# Mutating a minibinder against pyridoxamine 5'-phosphate oxidase

The surface this binder covers on an Actinomycetes pyridoxamine 5'-phosphate oxidase combines a hydrophobic, tryptophan-bearing patch, an arginine-rich loop running into a helix, and a long loop with many small residues. The binder is a helical protein of 87 residues. All structures and binding effects here are computed predictions rather than measurements.

Target sequence: MTVALPDVARKLIDNPTYAVLTTINEDGSPQSTVIWVKRDGDDVLFSTTRGRVKTRNMEREPRVSICGYDPAQPYSYFTVQGTVALSDDPDDLISELSFKYANEPWTADAPGTVRVVCRLTPTHVITR

Starting binder: GQEELLELMDEKQEELMELMEKLAAAGGDLDKADRELNDLRNILFDALRENGLSSREDRQAVVDLVERSREAFREKGAEAVFRILFI

Each mutant is built on and compared with the reference, the best design so far, which begins as the starting binder.

## 1. I87T

Q: The binder's last residue, Ile87, rests against target Ile35, Trp36 and Trp106, and its backbone hydrogen-bonds to Arg115. What does threonine do here?

A: It is predicted to weaken binding greatly, and no reliable complex emerges. A small, polar side chain probably covers this hydrophobic patch poorly.

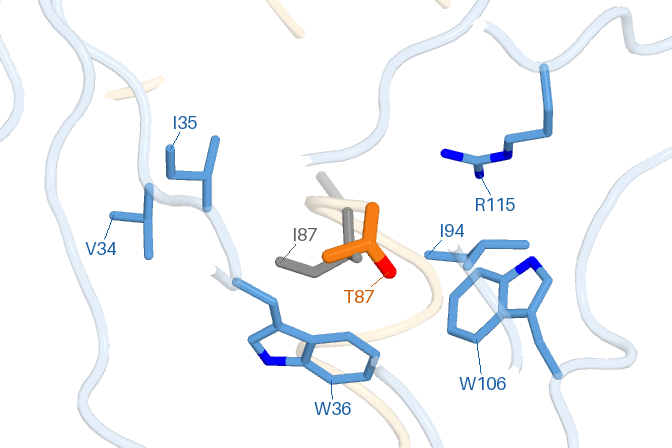
I87T, with the old side chain gray, the new one orange, and target residues including Trp36 and Trp106 blue. These views use one predicted model apiece and draw its polar contacts as dashes; some don't hold up in repeat predictions, and the text doesn't count them.

## 2. L6I/L40F/D46S/S69A

Q: Binder Leu6, in helix 1, touches target Arg52. Binder Leu40 and Asp46 (helix 2) and Ser69 (helix 3) have no lasting target contacts. How does this combination fare?

A: It underperforms badly in silico, leaving the binder's placement uncertain. Either the interface or the binder's own fold may suffer, and no single mutation can be blamed.

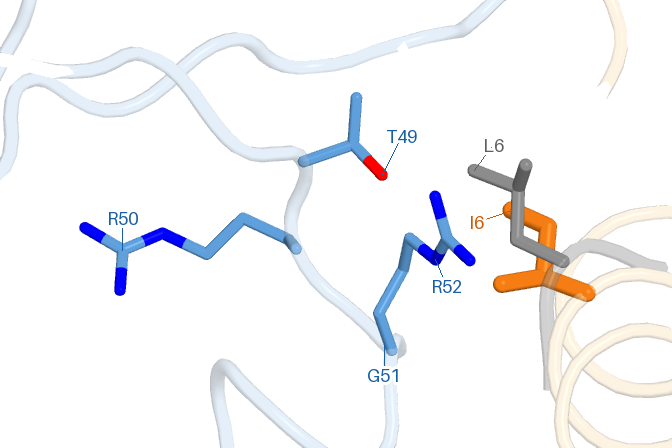
L6I beside target Gly51 and Arg52.

## 3. D10Q

Q: Binder Asp10, in helix 1, lies against target Arg52 and Val53, forming a salt bridge with the former and a hydrogen bond to the latter's backbone. What happens with glutamine?

A: Predicted binding weakens sharply, with no dependable bound arrangement. The longer, neutral side chain cannot form the salt bridge, a likely cause.

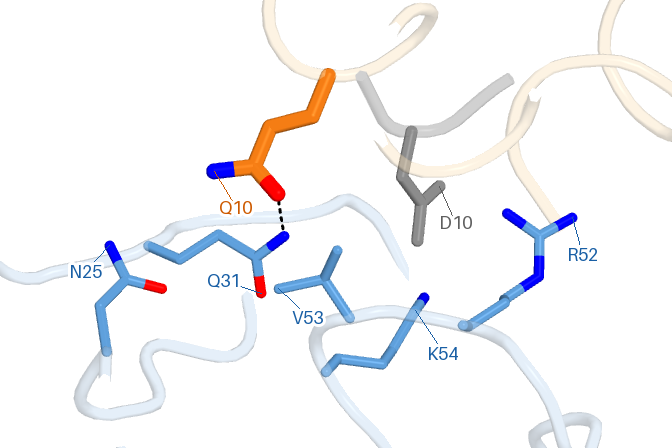
D10Q near target Arg52, Val53 and Lys54.

## 4. D10E/R68I/I84L/L85E

Q: Binder Asp10 pairs with target Arg52, and binder Arg68 (helix 3) touches target Ala110. In binder helix 4, Ile84 grazes target Arg52 and Ala108, while Leu85's backbone hydrogen-bonds to Arg52. What if all four change?

A: The mutant heavily underperforms in silico and cannot be placed reliably. Glutamate at 10 keeps the charge but may be too long, although the other mutations could equally be responsible.

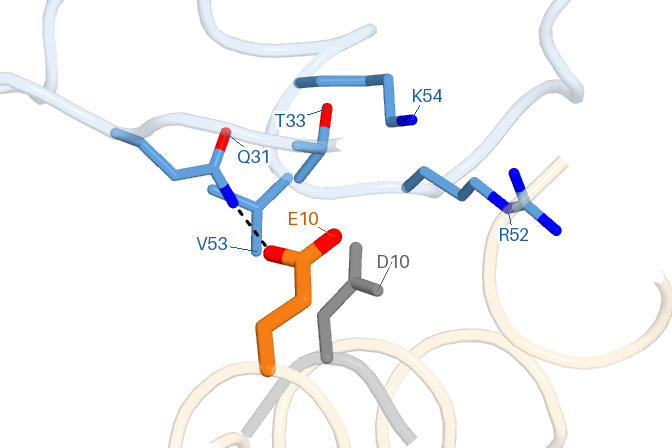
D10E near target Arg52 and Val53.

## 5. E7I

Q: Binder Glu7, in helix 1, lies along target Arg56 and forms a salt bridge with it. How does isoleucine compare?

A: It is predicted to weaken binding. Ile7 only brushes target Gly51 and Arg56, and binder Glu3 loses contact with target Arg50. This polar site may prefer a longer, flexible side chain.

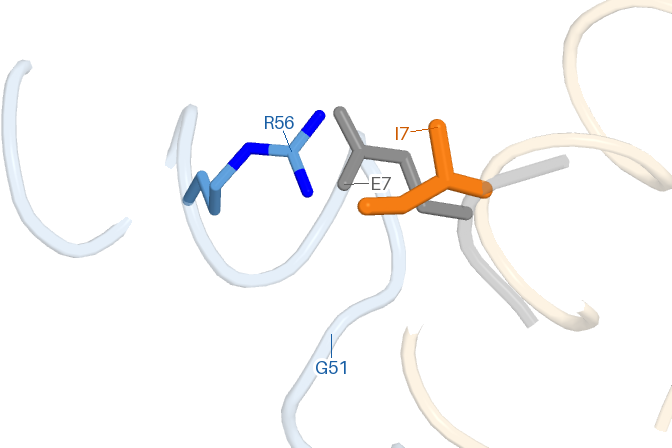
E7I with target Gly51 and Arg56.

## 6. L6V

Q: Binder Leu6 leans on target Arg52. What is the effect of valine?

A: The mutant underperforms in silico. Val6 touches target Gly51 as well as Arg52, so the contacts alone do not explain this. Its shorter reach or lower helix propensity may matter.

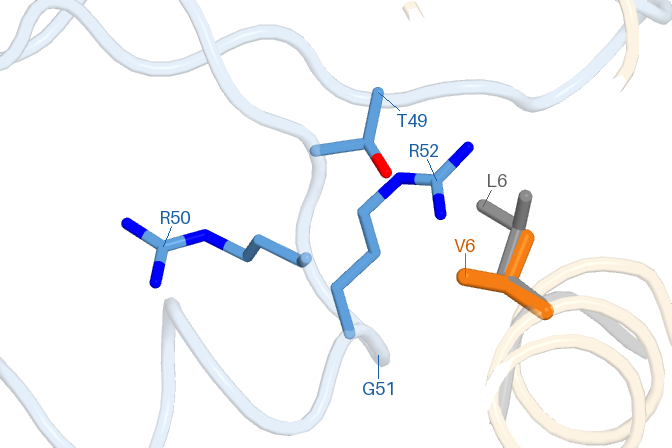
L6V beside target Gly51 and Arg52.

## 7. L6Y

Q: What if binder Leu6, against target Arg52, becomes tyrosine?

A: This mutant outperforms in silico and becomes the reference. Tyr6 contacts target Thr49, Gly51, Arg52 and Thr113, and hydrogen-bonds to Thr113. Its large ring and polar tip seem to span the gap between the two target loops.

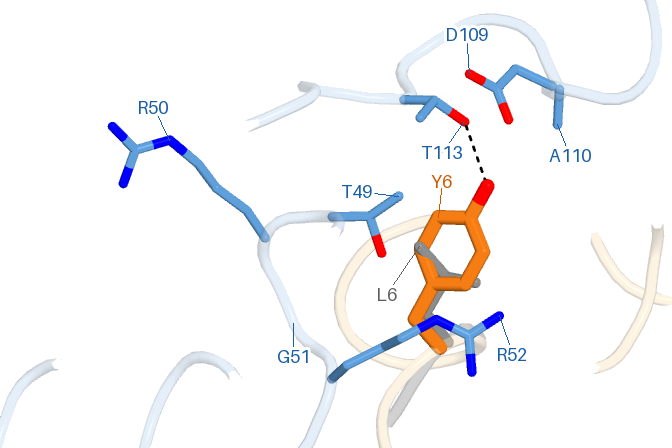
L6Y among target Thr49, Gly51, Arg52 and Thr113.

## 8. I87Y

Q: Binder Ile87 sits on target Trp36 and Trp106, its backbone bonded to Arg115. How does tyrosine fare here?

A: Predicted binding is essentially unchanged, so Ile87 stays. Tyr87 keeps those contacts, while binder Phe82 and Arg83 lose target Val34 and Trp36, respectively. The patch apparently accommodates a ring, perhaps at some cost to neighboring contacts.

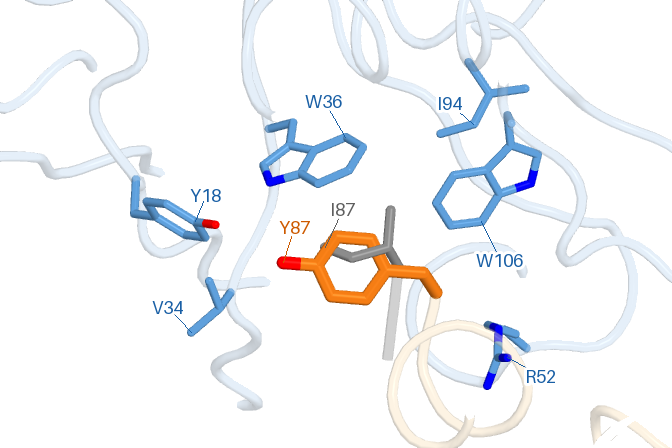
I87Y with target Trp36 and Trp106.

## 9. E7R

Q: Binder Glu7 forms a salt bridge with target Arg56. What does reversing its charge do?

A: The mutation is predicted to strengthen binding and joins L6Y in the reference. Arg7 lies against Arg56 despite their like charges, and its backbone hydrogen-bonds to that of target Gly51. Binder Asp10 gains a bond to the backbone of target Lys54. Better seating of helix 1 may outweigh the repulsion.

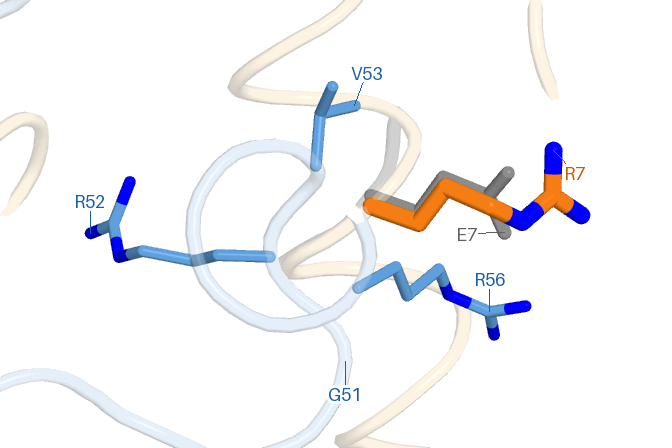
E7R with target Gly51 and Arg56.

## 10. E79D

Q: Binder Glu79, in helix 4, only skims target Tyr18. What follows from shortening it?

A: The mutant roughly matches the reference in silico and is not kept. Asp79 has no persistent target contact, suggesting that the original touch contributes little.

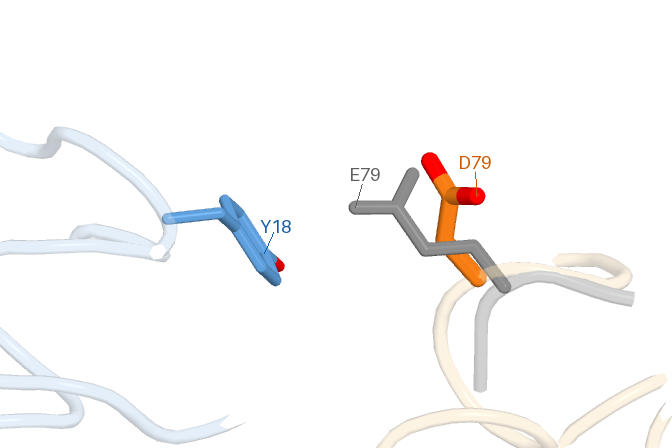
E79D with target Tyr18.

## 11. Y6F/R83K/F86L/I87L

Q: Binder Tyr6 hydrogen-bonds to target Thr113. Binder Arg83 (helix 4) and Ile87 cover the target tryptophans, with Arg83 also pairing with target Glu104. Binder Phe86 grazes target Val34, Arg52 and Lys54. How do these conservative swaps fare?

A: Together they are predicted to weaken binding greatly. Most contacts survive, but Phe6 lacks the Thr113 bond, Leu87 misses target Ile35, and binder Asp10 and Gln13 lose bonds to the target backbone. Small losses may add up, though none is isolated.

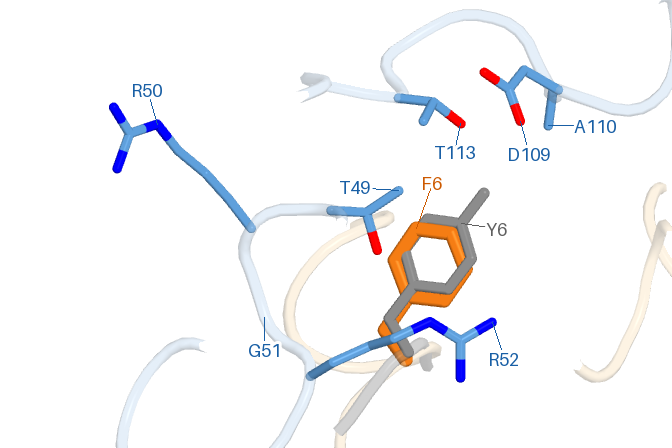
Y6F among target Thr49, Arg52 and Thr113.

## 12. R68M/K76M/L85R/F86I

Q: In binder helix 3, Arg68 touches target Ala110 and Lys76 pairs with target Glu104. Binder Leu85 bonds through its backbone to target Arg52, which binder Phe86 brushes. What does replacing them do?

A: The mutant severely underperforms in silico, with no trustworthy placement. Removing a salt bridge and adding positive charge near Arg52 are possible causes that cannot be separated here.

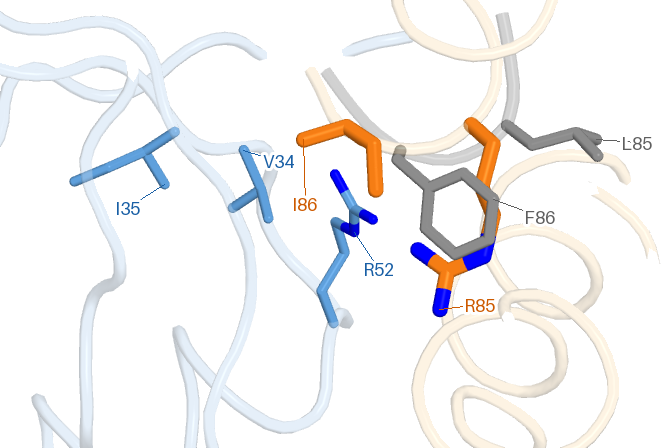
L85R/F86I near target Val34, Ile35 and Arg52.

## 13. F82E

Q: Binder Phe82, in helix 4, rests on target Val34. What happens with glutamate?

A: Predicted binding is far weaker, and Glu82 holds no stable target contact. Since I87Y loses the Val34 contact without penalty, the likelier problem is charge near a hydrophobic surface or disturbed packing within the binder.

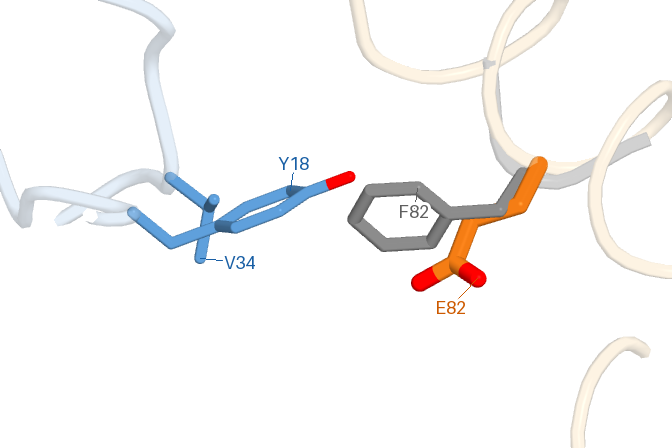
F82E with target Tyr18 and Val34.

## 14. I87E

Q: Binder Ile87 covers target Ile35, Trp36 and Trp106. How does glutamate compare?

A: It underperforms by a wide margin in silico. Glu87 keeps Trp106 and the backbone bond to target Arg115 but leaves Ile35 and Trp36. New bonds from binder Arg68 to the target backbone do not compensate. As with threonine, polarity seems ill suited here.

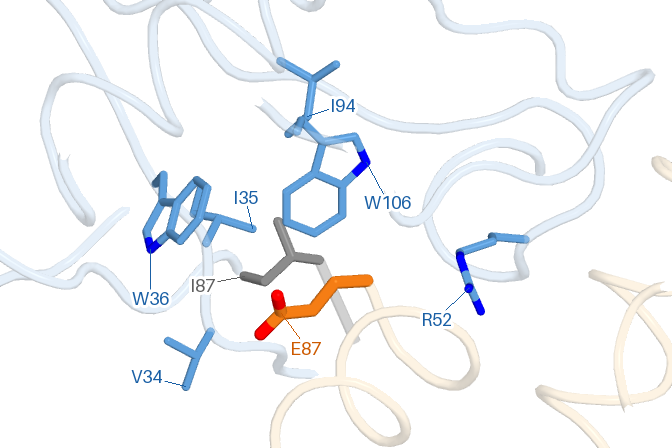
I87E with target Ile35, Trp36 and Trp106.

## 15. Y6Q

Q: Binder Tyr6 spans target Thr49, Gly51, Arg52 and Thr113. What does glutamine do in its place?

A: It is predicted to weaken binding sharply. Gln6 touches Gly51 and Arg52 and hydrogen-bonds to Thr49 and Arg52, but loses Thr113. These bonds apparently cannot replace the ring's bulk and reach.

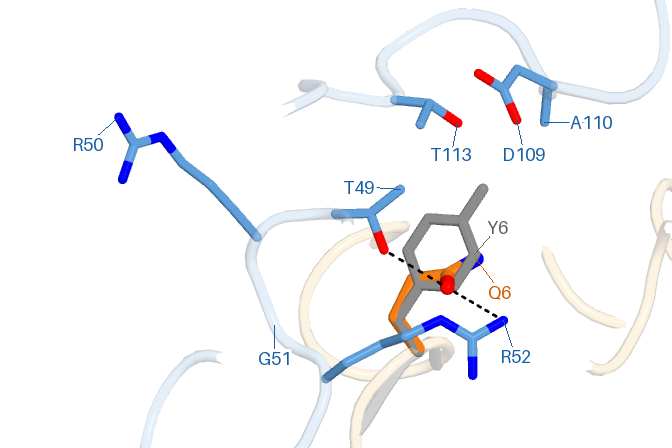
Y6Q among target Thr49, Arg52 and Thr113.

## 16. D10N

Q: Binder Asp10 pairs with target Arg52 and bonds to the backbone of target Val53 and Lys54. How does similarly sized asparagine fare?

A: It greatly underperforms in silico. Asn10 still touches Val53 and gains a hydrogen bond to target Gln31, but the salt bridge and backbone bonds disappear. Together with D10Q, this points to a need for negative charge.

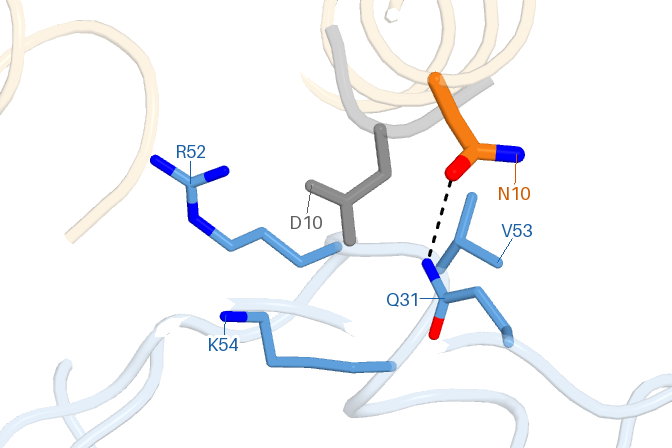
D10N near target Gln31, Arg52 and Val53.

## 17. Q2I/R83F/I84V/I87F

Q: Binder Gln2, in helix 1, touches target Ala110 and Gly112, and binder Ile84 grazes target Arg52 and Ala108. Binder Arg83 and Ile87 cover the tryptophans, with Arg83 also pairing with target Glu104. What do these mutations do together?

A: The mutant outperforms in silico and becomes the reference. Phe83 and Phe87 both contact target Trp36 and Trp106, and Phe87 also covers Val34 and Ile35. Ile2 keeps Gly112, Val84 settles against Ala108, and helix 3 gains contacts with the same target loop. Aromatic packing plausibly outweighs losses such as the Arg83 salt bridge, but no mutation can take sole credit.

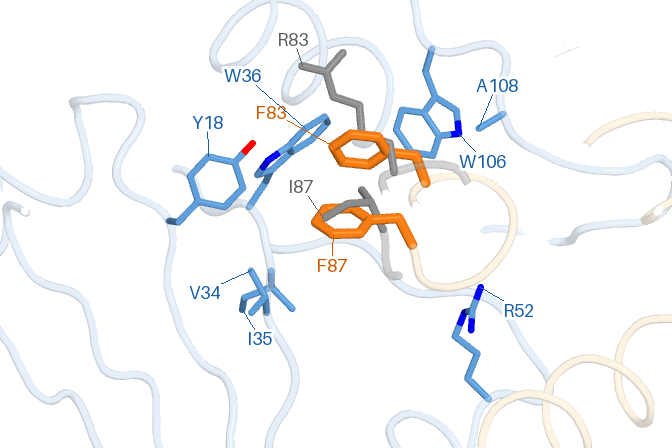
R83F/I87F with target Val34, Ile35, Trp36 and Trp106.

## 18. Y6H

Q: Binder Tyr6 contacts target Thr49, Gly51 and Arg52 and hydrogen-bonds to Thr113. How does histidine compare?

A: It is predicted to weaken binding. His6 touches Arg52 and Thr113 but bonds to Thr49 instead, and binder Arg7 loses its backbone bond to Gly51. The smaller ring probably fills the site less completely.

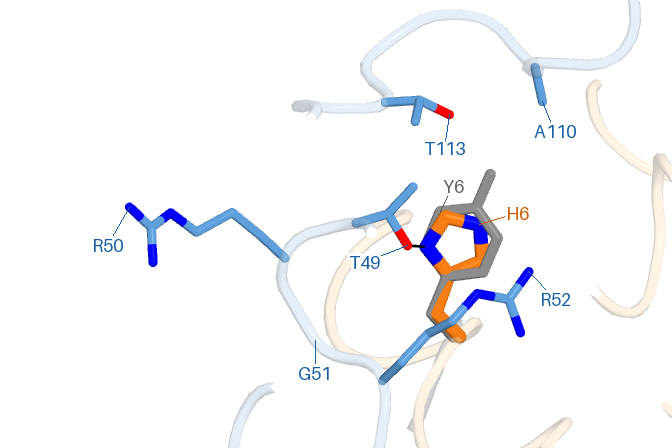
Y6H among target Thr49, Arg52 and Thr113.

## 19. Y6D/R7Q/L85Q/F87Q

Q: Binder Tyr6, Arg7 and Leu85 hydrogen-bond to target Thr113, Gly51 and Arg52, respectively, while binder Phe87 covers the hydrophobic patch. What results from changing all four?

A: The mutant underperforms drastically in silico and has no reliable bound position. Losing the rings at 6 and 87 is a likely contributor, given the polar single mutants at those sites.

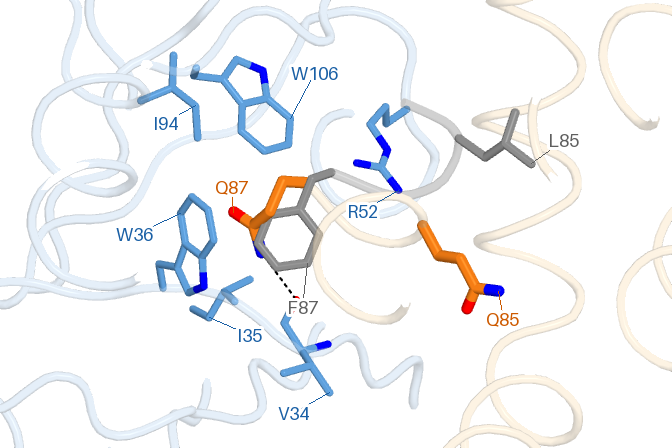
L85Q/F87Q near target Trp36, Arg52 and Trp106.

## What this target wants

The best design is mutant 17, which carries Q2I/L6Y/E7R/R83F/I84V/I87F. It far outperforms the starting binder in silico, and its interface is predicted with confidence.

Final binder: GIEELYRLMDEKQEELMELMEKLAAAGGDLDKADRELNDLRNILFDALRENGLSSREDRQAVVDLVERSREAFREKGAEAVFFVLFF

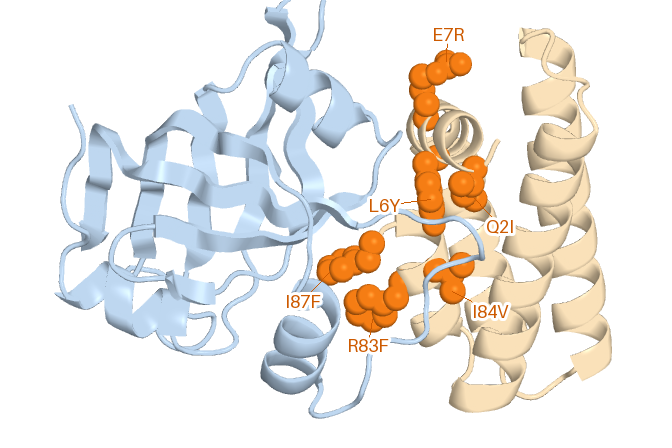
The final complex, with the target pale blue, the binder pale orange, and side chains that differ from the start as orange spheres.

On binder helix 1, the predictions favor tyrosine at 6 to reach from target Arg52 to Thr113, arginine at 7 alongside target Arg56, and aspartate at 10 to pair with Arg52 and bond to the adjacent backbone.

At the other end, they favor a large hydrophobic residue at 87 over target Trp36 and Trp106, with its backbone bonded to Arg115. Phenylalanines at 83 and 87 do best, though they are tested only together with Ile2 and Val84. Binder Arg68, Lys76 and the Leu85 backbone supply further contacts whose individual worth is untested.

The predictions disfavor neutral amides at 10, smaller replacements for tyrosine at 6, isoleucine at 7, glutamate at 82, and small polar or acidic side chains at 87.